Researcher: The target is a redoxin domain-containing protein from Cellulomonadaceae: MIALGQRAPLVRLTDTRGTPADVGAPGGPALVVFLPAAFTPVCSGELAGLRRVLPRVREAGAEVLAVACDSMFALRTWAEQEGLGEEPGLRVLSDFWPHGAASRAYEAFAAAAGTSTRASYLLDGDAVVRWSTRTAPGVARDLDEHADAVERLLVHGTGER

The starting design is a 79-residue minibinder: GMSEEEEPEFLAWKLFEDFRIMRRRGVEFDLEFLEGYVELAGGFARYVRDPEVLRLQEEKLDYSEEEFPDFDFRRYFRR

This is the structural model for those sequences.
Amino acid sequence: MIALGQRAPLVRLTDTRGTPADVGAPGGPALVVFLPAAFTPVCSGELAGLRRVLPRVREAGAEVLAVACDSMFALRTWAEQEGLGEEPGLRVLSDFWPHGAASRAYEAFAAAAGTSTRASYLLDGDAVVRWSTRTAPGVARDLDEHADAVERLLVHGTGER
Amino acid sequence: GMSEEEEPEFLAWKLFEDFRIMRRRGVEFDLEFLEGYVELAGGFARYVRDPEVLRLQEEKLDYSEEEFPDFDFRRYFRR
């Protein structure tokens, strides 16, 4: 895992429609969530969880970037079947080519499986890692914990230096 | 597992298997989606070193001829 306080890597990906999207760009806070594989029950549950907490994350000023090593076509199909349309503040990004580029840069790539690990990062507006979590294979992340972390960042990040 | 030399073959396999998964889930393909997908898969198929493996993978895609009679998957694997 990239350490708290370090600047996250900038990696250019595309979303499920082929539109360019950067992971780790400065701007606003971002919740970067690596997903091992489309079409699996745990990842589908996590996507549903992300959608459920999205209003809290957006209210706190952050966007959600869900990243998986599947092709943009597979991710598009999967997300649509899970009921994800165009959701402001939540984008699904393909880390398929170069394979696992973002996952590798974020120390969230499982080489034996050729997929991302279940790693999450909260980046502030300067792309600095402010919170992270990871679960073992097959163990779903707690998305309420993710939203709590974003809300804590907003509260503490609004103070004077 | 995957090594750097095996990565393109793994990606070709993954694209072929993902297509089968999408079909089993009842995904409706329009021609534009299918052309984009097969073009991507064909791009990685050139890295498959064993011609028999390549032919078997192409057969998995080609079994859709009854479903898409006006679409020729083989067009995207010719070089």
């Amino acid at each position: 895992m990239i350490a708290l306080g370090q600047r996250a890597p900038l990696v250019r990906l595309t979303d499920t429609r082929g539109t360019p999207a950067d992971v780790g760009a400065p701007g606003g806070p971002a919740l970067v969530v690596f997903l091992p594989a489309a079409f699996t029950p745990v990842c589908s549950g996590e996507l549903a969880g992300l959608r459920r907490v999205l209003p809290r994350v957006r209210e706190a000023g952050a966007e959600v970037l869900a990243v998986a090593c599947d092709s943009m076509f597979a991710l598009r199909t999967w997300a649509e079947q899970e009921g994800l349309g165009e959701e402001p503040g939540l984008r699904v990004l393909s880390d398929f080519w170069p394979h696992g580029a973002a996952s590798r840069a974020y120390e969230a790539f499982a080489a034996a499986a050729g997929t991302s690990t279940r790693a999450s990062y909260l980046l502030d507006g300067d792309a600095v890692v402010r919170w992270s979590t990871r679960t073992a294979p097959g163990v779903a992340r707690d998305l309420d914990e993710h939203a709590d972390a974003v809300e804590r960042l907003l509260v503490h990040g609004t103070g004077e230096r | 597992g995957m090594s750097e030399e095996e990565e393109p073959e793994f990606l070709a396999w993954k694209l072929f298997e993902d297509f089968r998964i999408m079909r089993r889930r009842g995904v409706e393909f329009d021609l534009e989606f299918l052309e984009g997908y097969v073009e991507l898969a064909g791009g990685f198929a050139r890295y498959v070193r064993d011609p028999e493996v390549l032919r078997l993978q192409e057969e998995k895609l080609d079994y859709s001829e009854e479903e898409f009679p006006d679409f020729d998957f083989r067009r995207y694997f010719r070089r």

Where do they meet?

Modeller: The binder's first two helices cover a target surface rich in aromatics: F39, F96, W97 and H99 in loops, and F73 in a helix. Polar target residues include D70, T77, Q81, E82 and R104. All structures and outcomes here are computed, with nothing measured. Each step changes the parent, the best binder so far, and is judged against it.

Researcher: What happens to binding in the E7R variant?

Modeller: It likely goes down. The binder's E7, in helix 1, rests on target H99 and forms a salt bridge with R104. Arginine would replace that attraction with like charges, but the variant has no reliable pose, so this is only a possible cause.

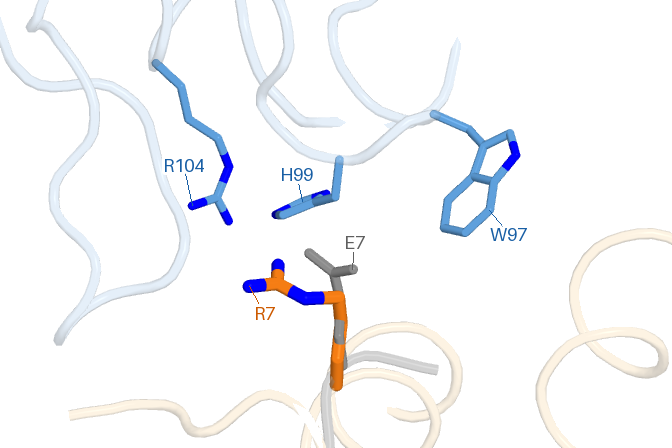
E7R near target W97, H99 and R104, with the old side chain gray, the new one orange and target residues blue. Here and below, any dashes link polar atoms that lie close in one sampled model; the text follows the consensus of the predictions, so the two can differ.

Researcher: I'd welcome your opinion on whether R25E pushes affinity up or down.

Modeller: Down, by prediction, with the docking left uncertain. R25, at the end of helix 1, lies against target F39 and hydrogen-bonds to Q81. Glutamate cannot donate those bonds, and might be repelled by the target's E82.

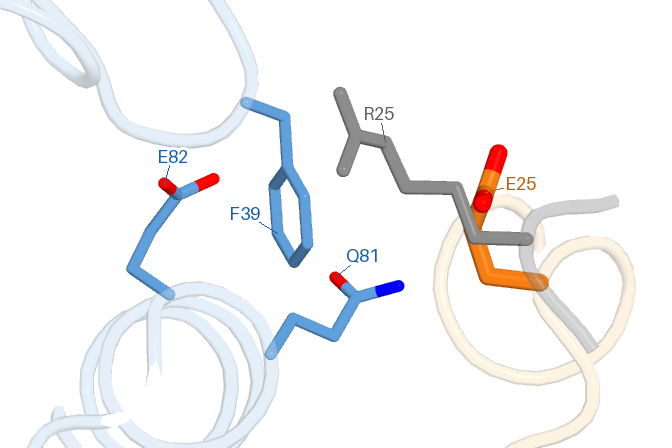
R25E with target F39, Q81 and E82.

Researcher: Any binding benefit from L15Y?

Modeller: None, it's a predicted liability. L15 in helix 1 touches target F96. The tyrosine variant cannot be placed with confidence; perhaps a larger, polar-tipped ring doesn't fit there.

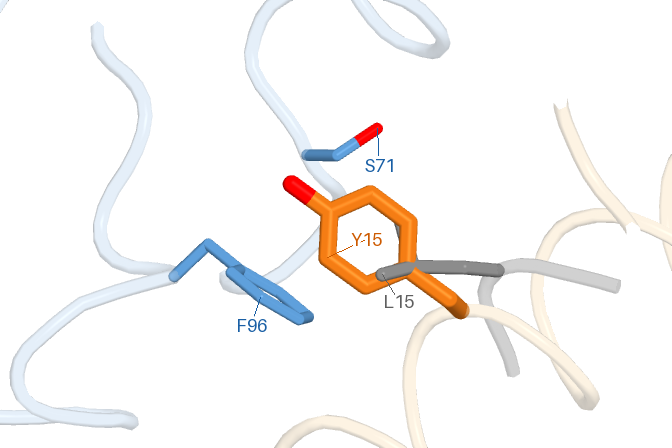
L15Y with target S71 and F96.

Researcher: What happens to binding with V27A?

Modeller: It likely goes up a lot, and this becomes the parent. V27, in the loop after helix 1, presses on target T77, whereas alanine only grazes T77 and Q81. Since less contact does better, I infer that the branched valine crowds this edge.

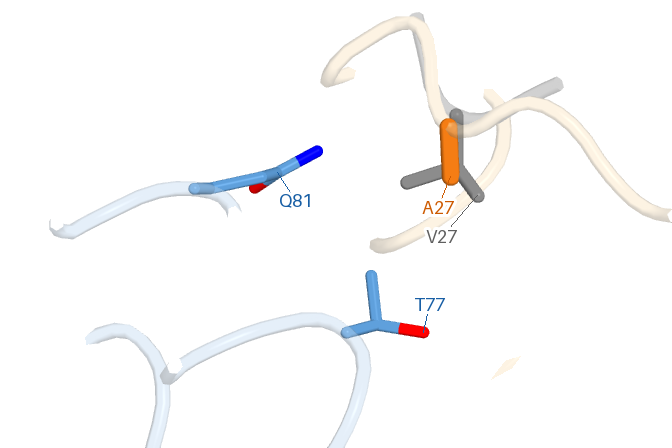
V27A with target T77 and Q81.

Researcher: Do M2F and F44D together push affinity up or down?

Modeller: Far down, the prediction says, and no dependable pose emerges. M2, near the binder's N-terminus, only brushes target A111, while F44 in helix 2 sits against F96 and W97. A charge facing those rings seems the likelier problem, though this step cannot separate the changes.

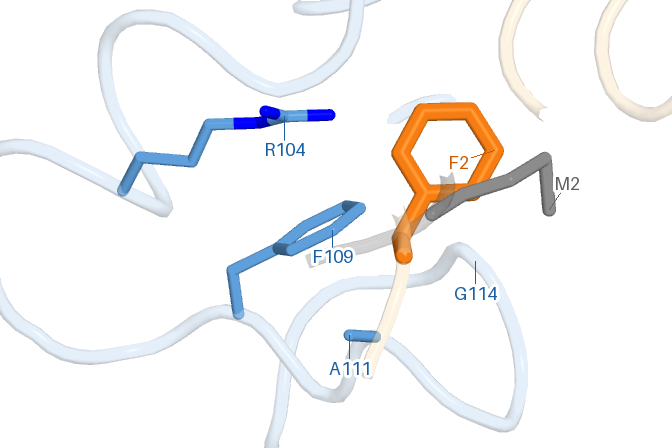
M2F with target R104, F109, A111 and G114.

Researcher: Any benefit from G26T?

Modeller: No, a large predicted loss, with no trustworthy docking. G26 follows helix 1 and just reaches target Q81. Glycine allows backbone angles that threonine resists, so the turn may need that freedom.

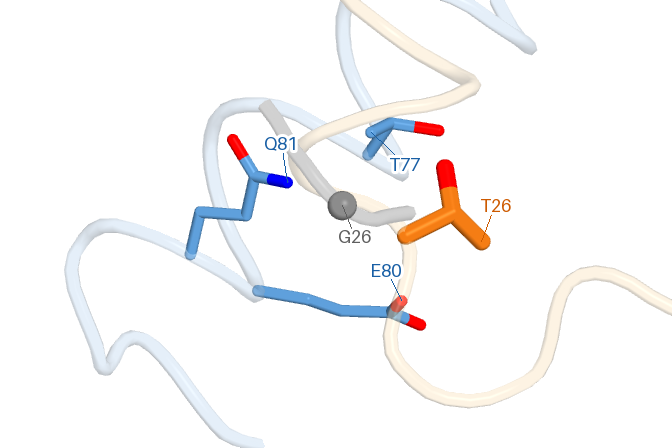
G26T, overlaid on the parent's pose, with target T77, E80 and Q81.

Researcher: What happens to binding with F44N alone?

Modeller: It likely drops sharply, and again the pose is uncertain. Asparagine is uncharged, so charge isn't needed for a loss here. What it shares with aspartate is being small and polar, which suggests target F96 and W97 need a broad nonpolar partner.

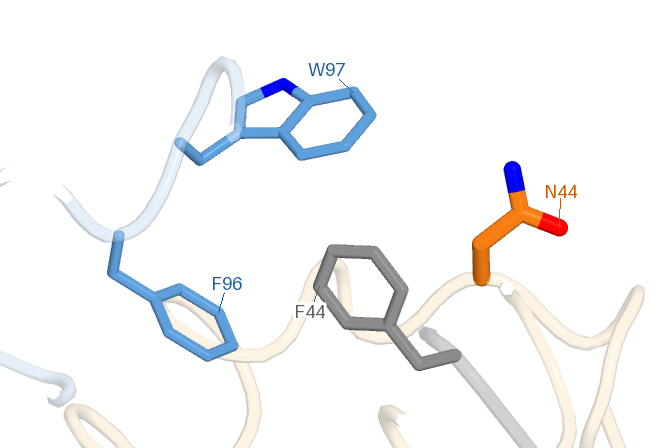
F44N, overlaid on the parent's pose, with target F96 and W97.

Researcher: Your opinion on E7D with L11I: up or down?

Modeller: Steeply down in the prediction, without a credible pose. In helix 1, E7 reaches target R104, and L11 nestles among F96, W97 and H99. Both changes keep the chemistry but alter the shape: aspartate is shorter, and isoleucine branches nearer the backbone. Either could be responsible.

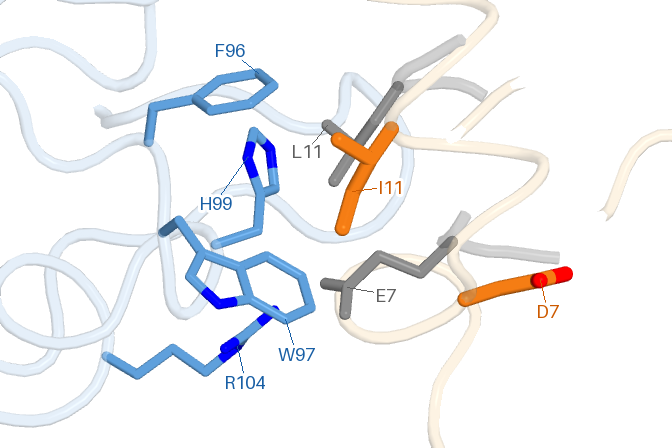
L11I and E7D with target F96, W97, H99 and R104.

Researcher: Any binding benefit from E4L with P8K?

Modeller: Yes, a predicted benefit, and both carry forward. Neither original residue, early in helix 1, keeps hold of the target, while both replacements lie against its W97. Leucine and lysine's hydrocarbon stem suit that ring, and removing proline may steady the helix. The credit belongs to the pair.

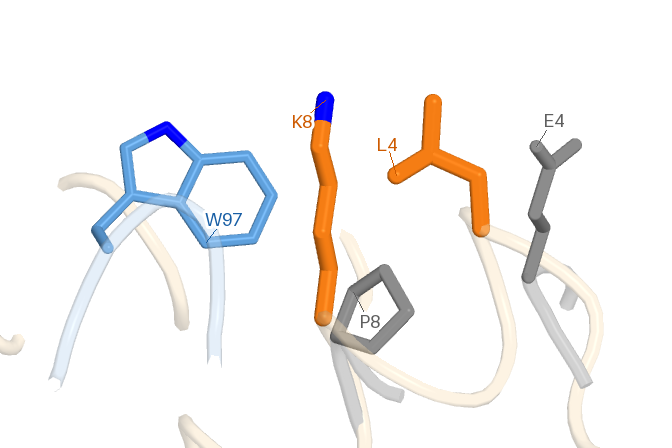
E4L and P8K with target W97.

Researcher: What happens to binding in the K8A, R55E variant?

Modeller: It likely goes down. Alanine loses K8's contact with target W97, while position 55, in helix 3, stays off the target with either residue. The lost contact is a plausible cause, but the charge reversal could also matter.

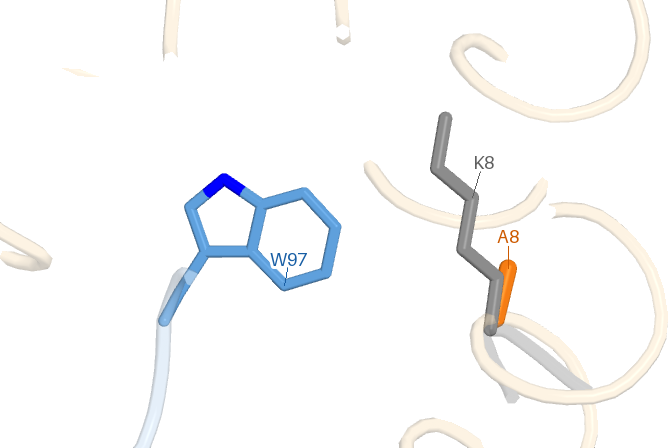
K8A with target W97.

Researcher: Which way do G43Q and E66R push affinity?

Modeller: Up, by prediction, so both join the parent. Neither position, in helices 2 and 3 respectively, engages the target before or after. Binder L4 even loses its contact with target W97, and binder F33 its contact with R76. The contacts don't explain the gain, though replacing a glycine might stabilize helix 2.

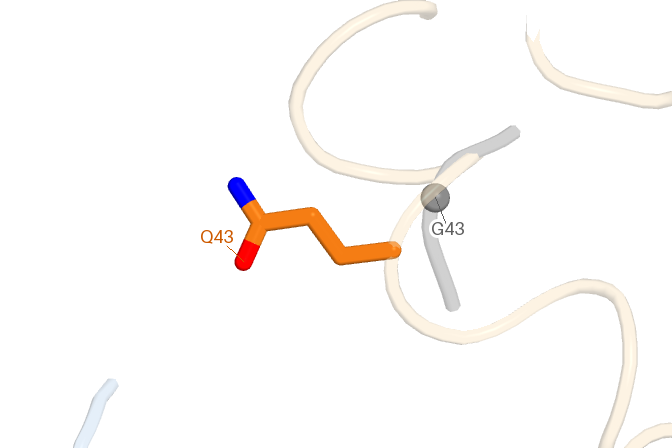
G43Q, with no target residue close enough to show.

Researcher: Any benefit from combining E7R, E28R and D62R?

Modeller: No predicted benefit, no harm, and the parent stays. R7 still rests on target H99 but sits near the like-charged R104. Positions 28, in a loop, and 62, in helix 3, remain off the target, while binder F10 gains contact with H99. So the E7 salt bridge seems dispensable in this setting, or the other changes compensate.

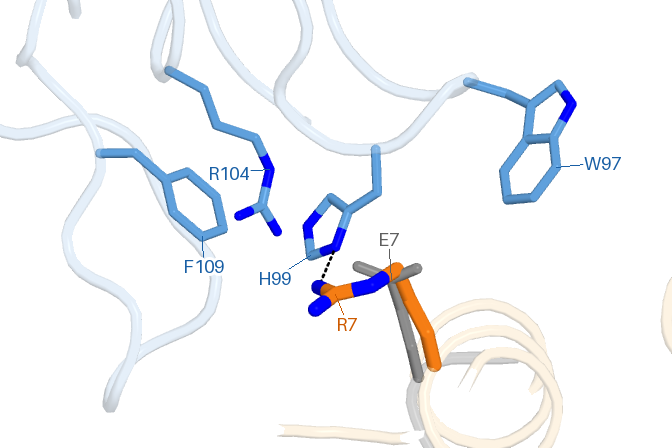
E7R with target W97, H99, R104 and F109.

Researcher: What happens to binding with E7D, L11I and Y37F?

Modeller: It likely falls a long way. D7 loses hold of target H99 and R104. I11 keeps leucine's partners, and F37 in helix 2 still meets target F73 as tyrosine does. Binder K14 gains contact with target F96, while binder F44 loses it. E7D and L11I have now fared badly together twice, perhaps by shifting the fit around the rings, but neither is isolated.

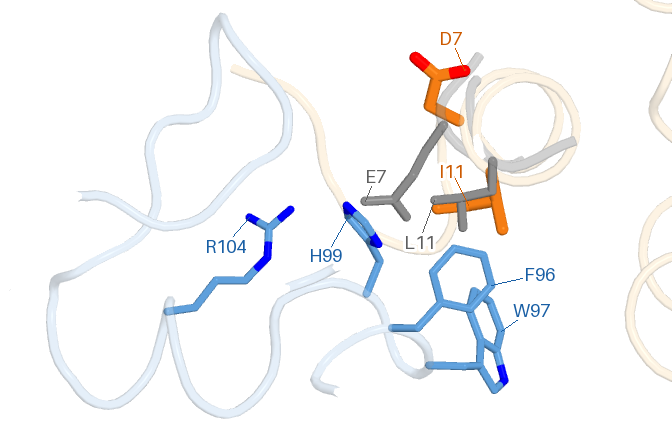
L11I and E7D with target F96, W97, H99 and R104.

Researcher: I'd welcome your opinion on E7R with D18V.

Modeller: Predicted affinity goes far down, and the pose is unresolved. D18 in helix 1 touches target A74 and lies near the like-charged D70. Valine would remove that repulsion, but it favors helices poorly, and E7R also gives up the salt bridge to target R104. I can't apportion the loss.

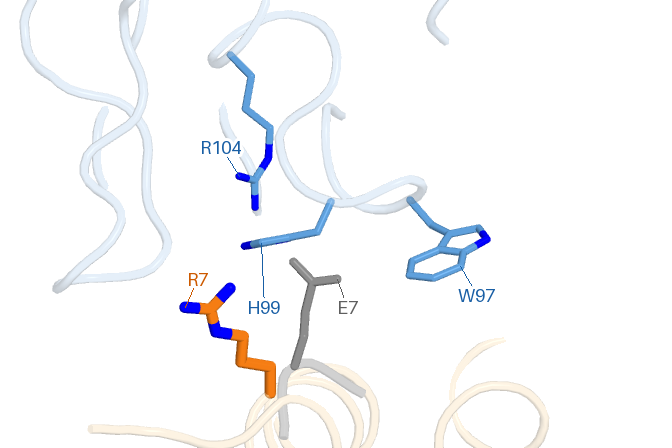
E7R, overlaid on the parent's pose, with target W97, H99 and R104.

Researcher: Any binding benefit from L4E with Y47D?

Modeller: None, the pair is a predicted liability. Neither position 4 nor position 47, in the loop after helix 2, has a lasting target contact before or after. Both changes add negative charge, but the contacts offer no explanation.

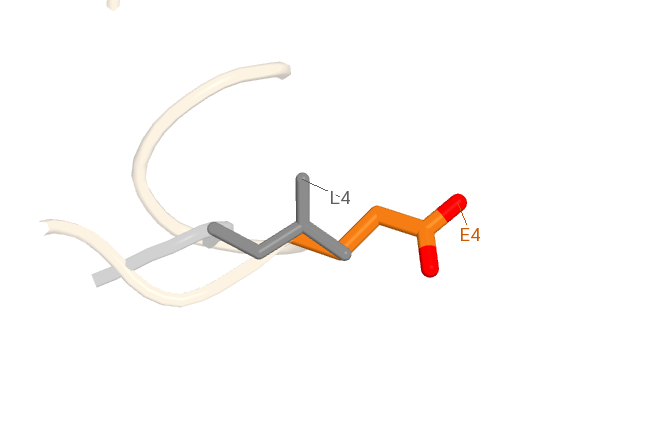
L4E, with no target residue close enough to show.

Researcher: What happens with L4E and K60A?

Modeller: Binding likely stays put, and so does the parent. Position 4 and position 60, in helix 3, are clear of the target with either residue. That suggests L4 is not essential in this parent.

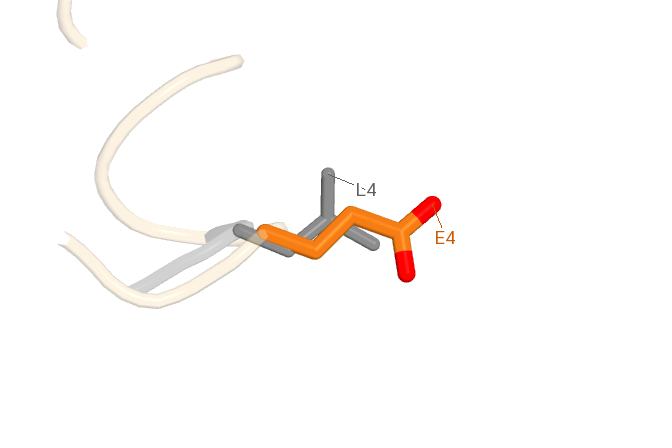
L4E, with no target residue close enough to show.

Researcher: Does D62R alone push affinity up or down?

Modeller: Neither direction, the prediction suggests, so it isn't kept. Position 62 stays away from the target. Binder F10 again picks up target H99, evidently too little to matter by itself.

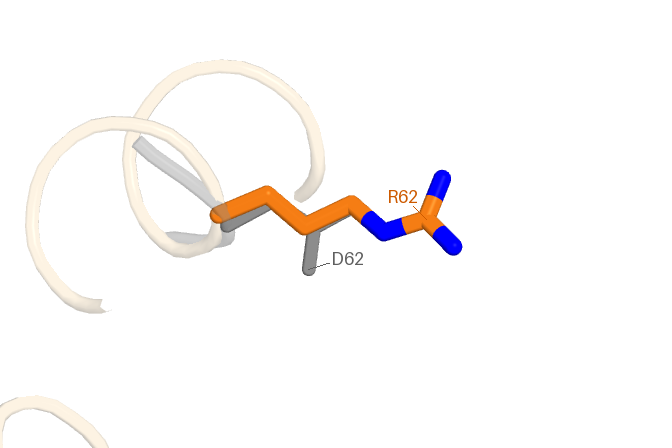
D62R, with no target residue close enough to show.

Researcher: Any benefit from M22R?

Modeller: No, a heavy predicted loss, with no convincing pose. M22 in helix 1 fits against target F39 and T77. Arginine is also long and flexible, but probably forces a charge into a spot suited to a nonpolar side chain.

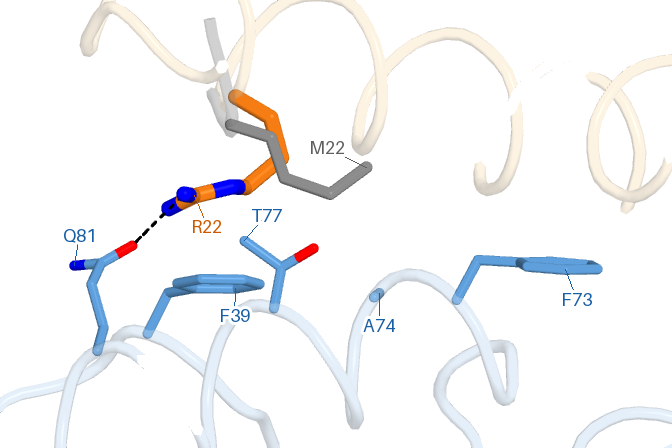
M22R with target F39, F73, A74, T77 and Q81.

Researcher: What happens to binding with Y47D, K60A and D62R together?

Modeller: It likely goes up, and all three are kept. None has a steady target contact before or after. Binder F10 gains target H99, while binder K8 lets go of W97. Each change has appeared in a neutral or losing step, so the gain seems to depend on the combination, and the contacts don't explain it.

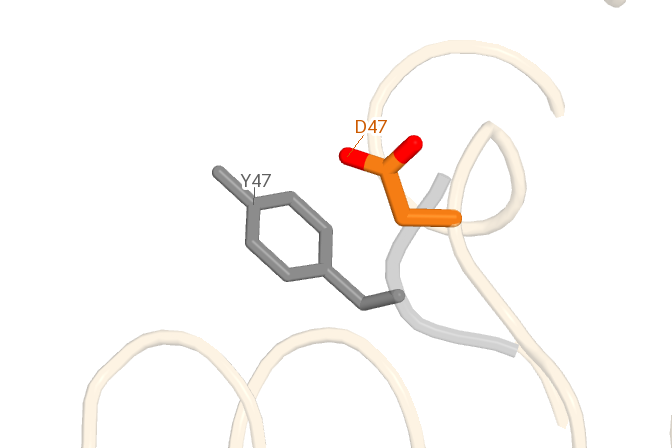
Y47D, with no target residue close enough to show.

Researcher: Which design is best overall?

Modeller: That one. It carries E4L, P8K, V27A, G43Q, Y47D, K60A, D62R and E66R, has a confidently modelled interface, and is predicted to bind far better than the start.

Its sequence is: GMSLEEEKEFLAWKLFEDFRIMRRRGAEFDLEFLEGYVELAGQFARDVRDPEVLRLQEEALRYSEREFPDFDFRRYFRR

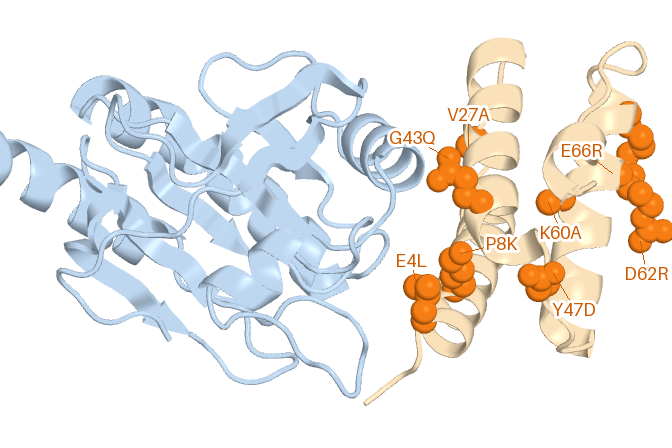
The final complex, with the target pale blue, the binder pale orange and side chains that differ from the start as orange spheres.

Researcher: So what does this target want from a binder?

Modeller: The predictions favor nonpolar cover for its aromatic rings. Binder F10, L11, L15 and F44 share the target patch of F96, W97 and H99. Binder F33, Y37 and L40 cover target F73, while I21 and M22 meet F39. On the polar side, binder K14 pairs with target D70, and R25 hydrogen-bonds to Q81 and forms a salt bridge with E82. Several of these positions are never changed alone, so their support comes mainly from the structure.

The clearest preferences are for a large hydrophobic residue at binder position 44, leucine over tyrosine at 15, methionine over arginine at 22, and arginine over glutamate at 25. The following loop does best kept small, with glycine at 26 and alanine at 27. Avoid small polar residues at 44, branched ones at 26 and 27, and E7D paired with L11I. Changes away from the interface can improve predicted binding too, but should be judged in combination.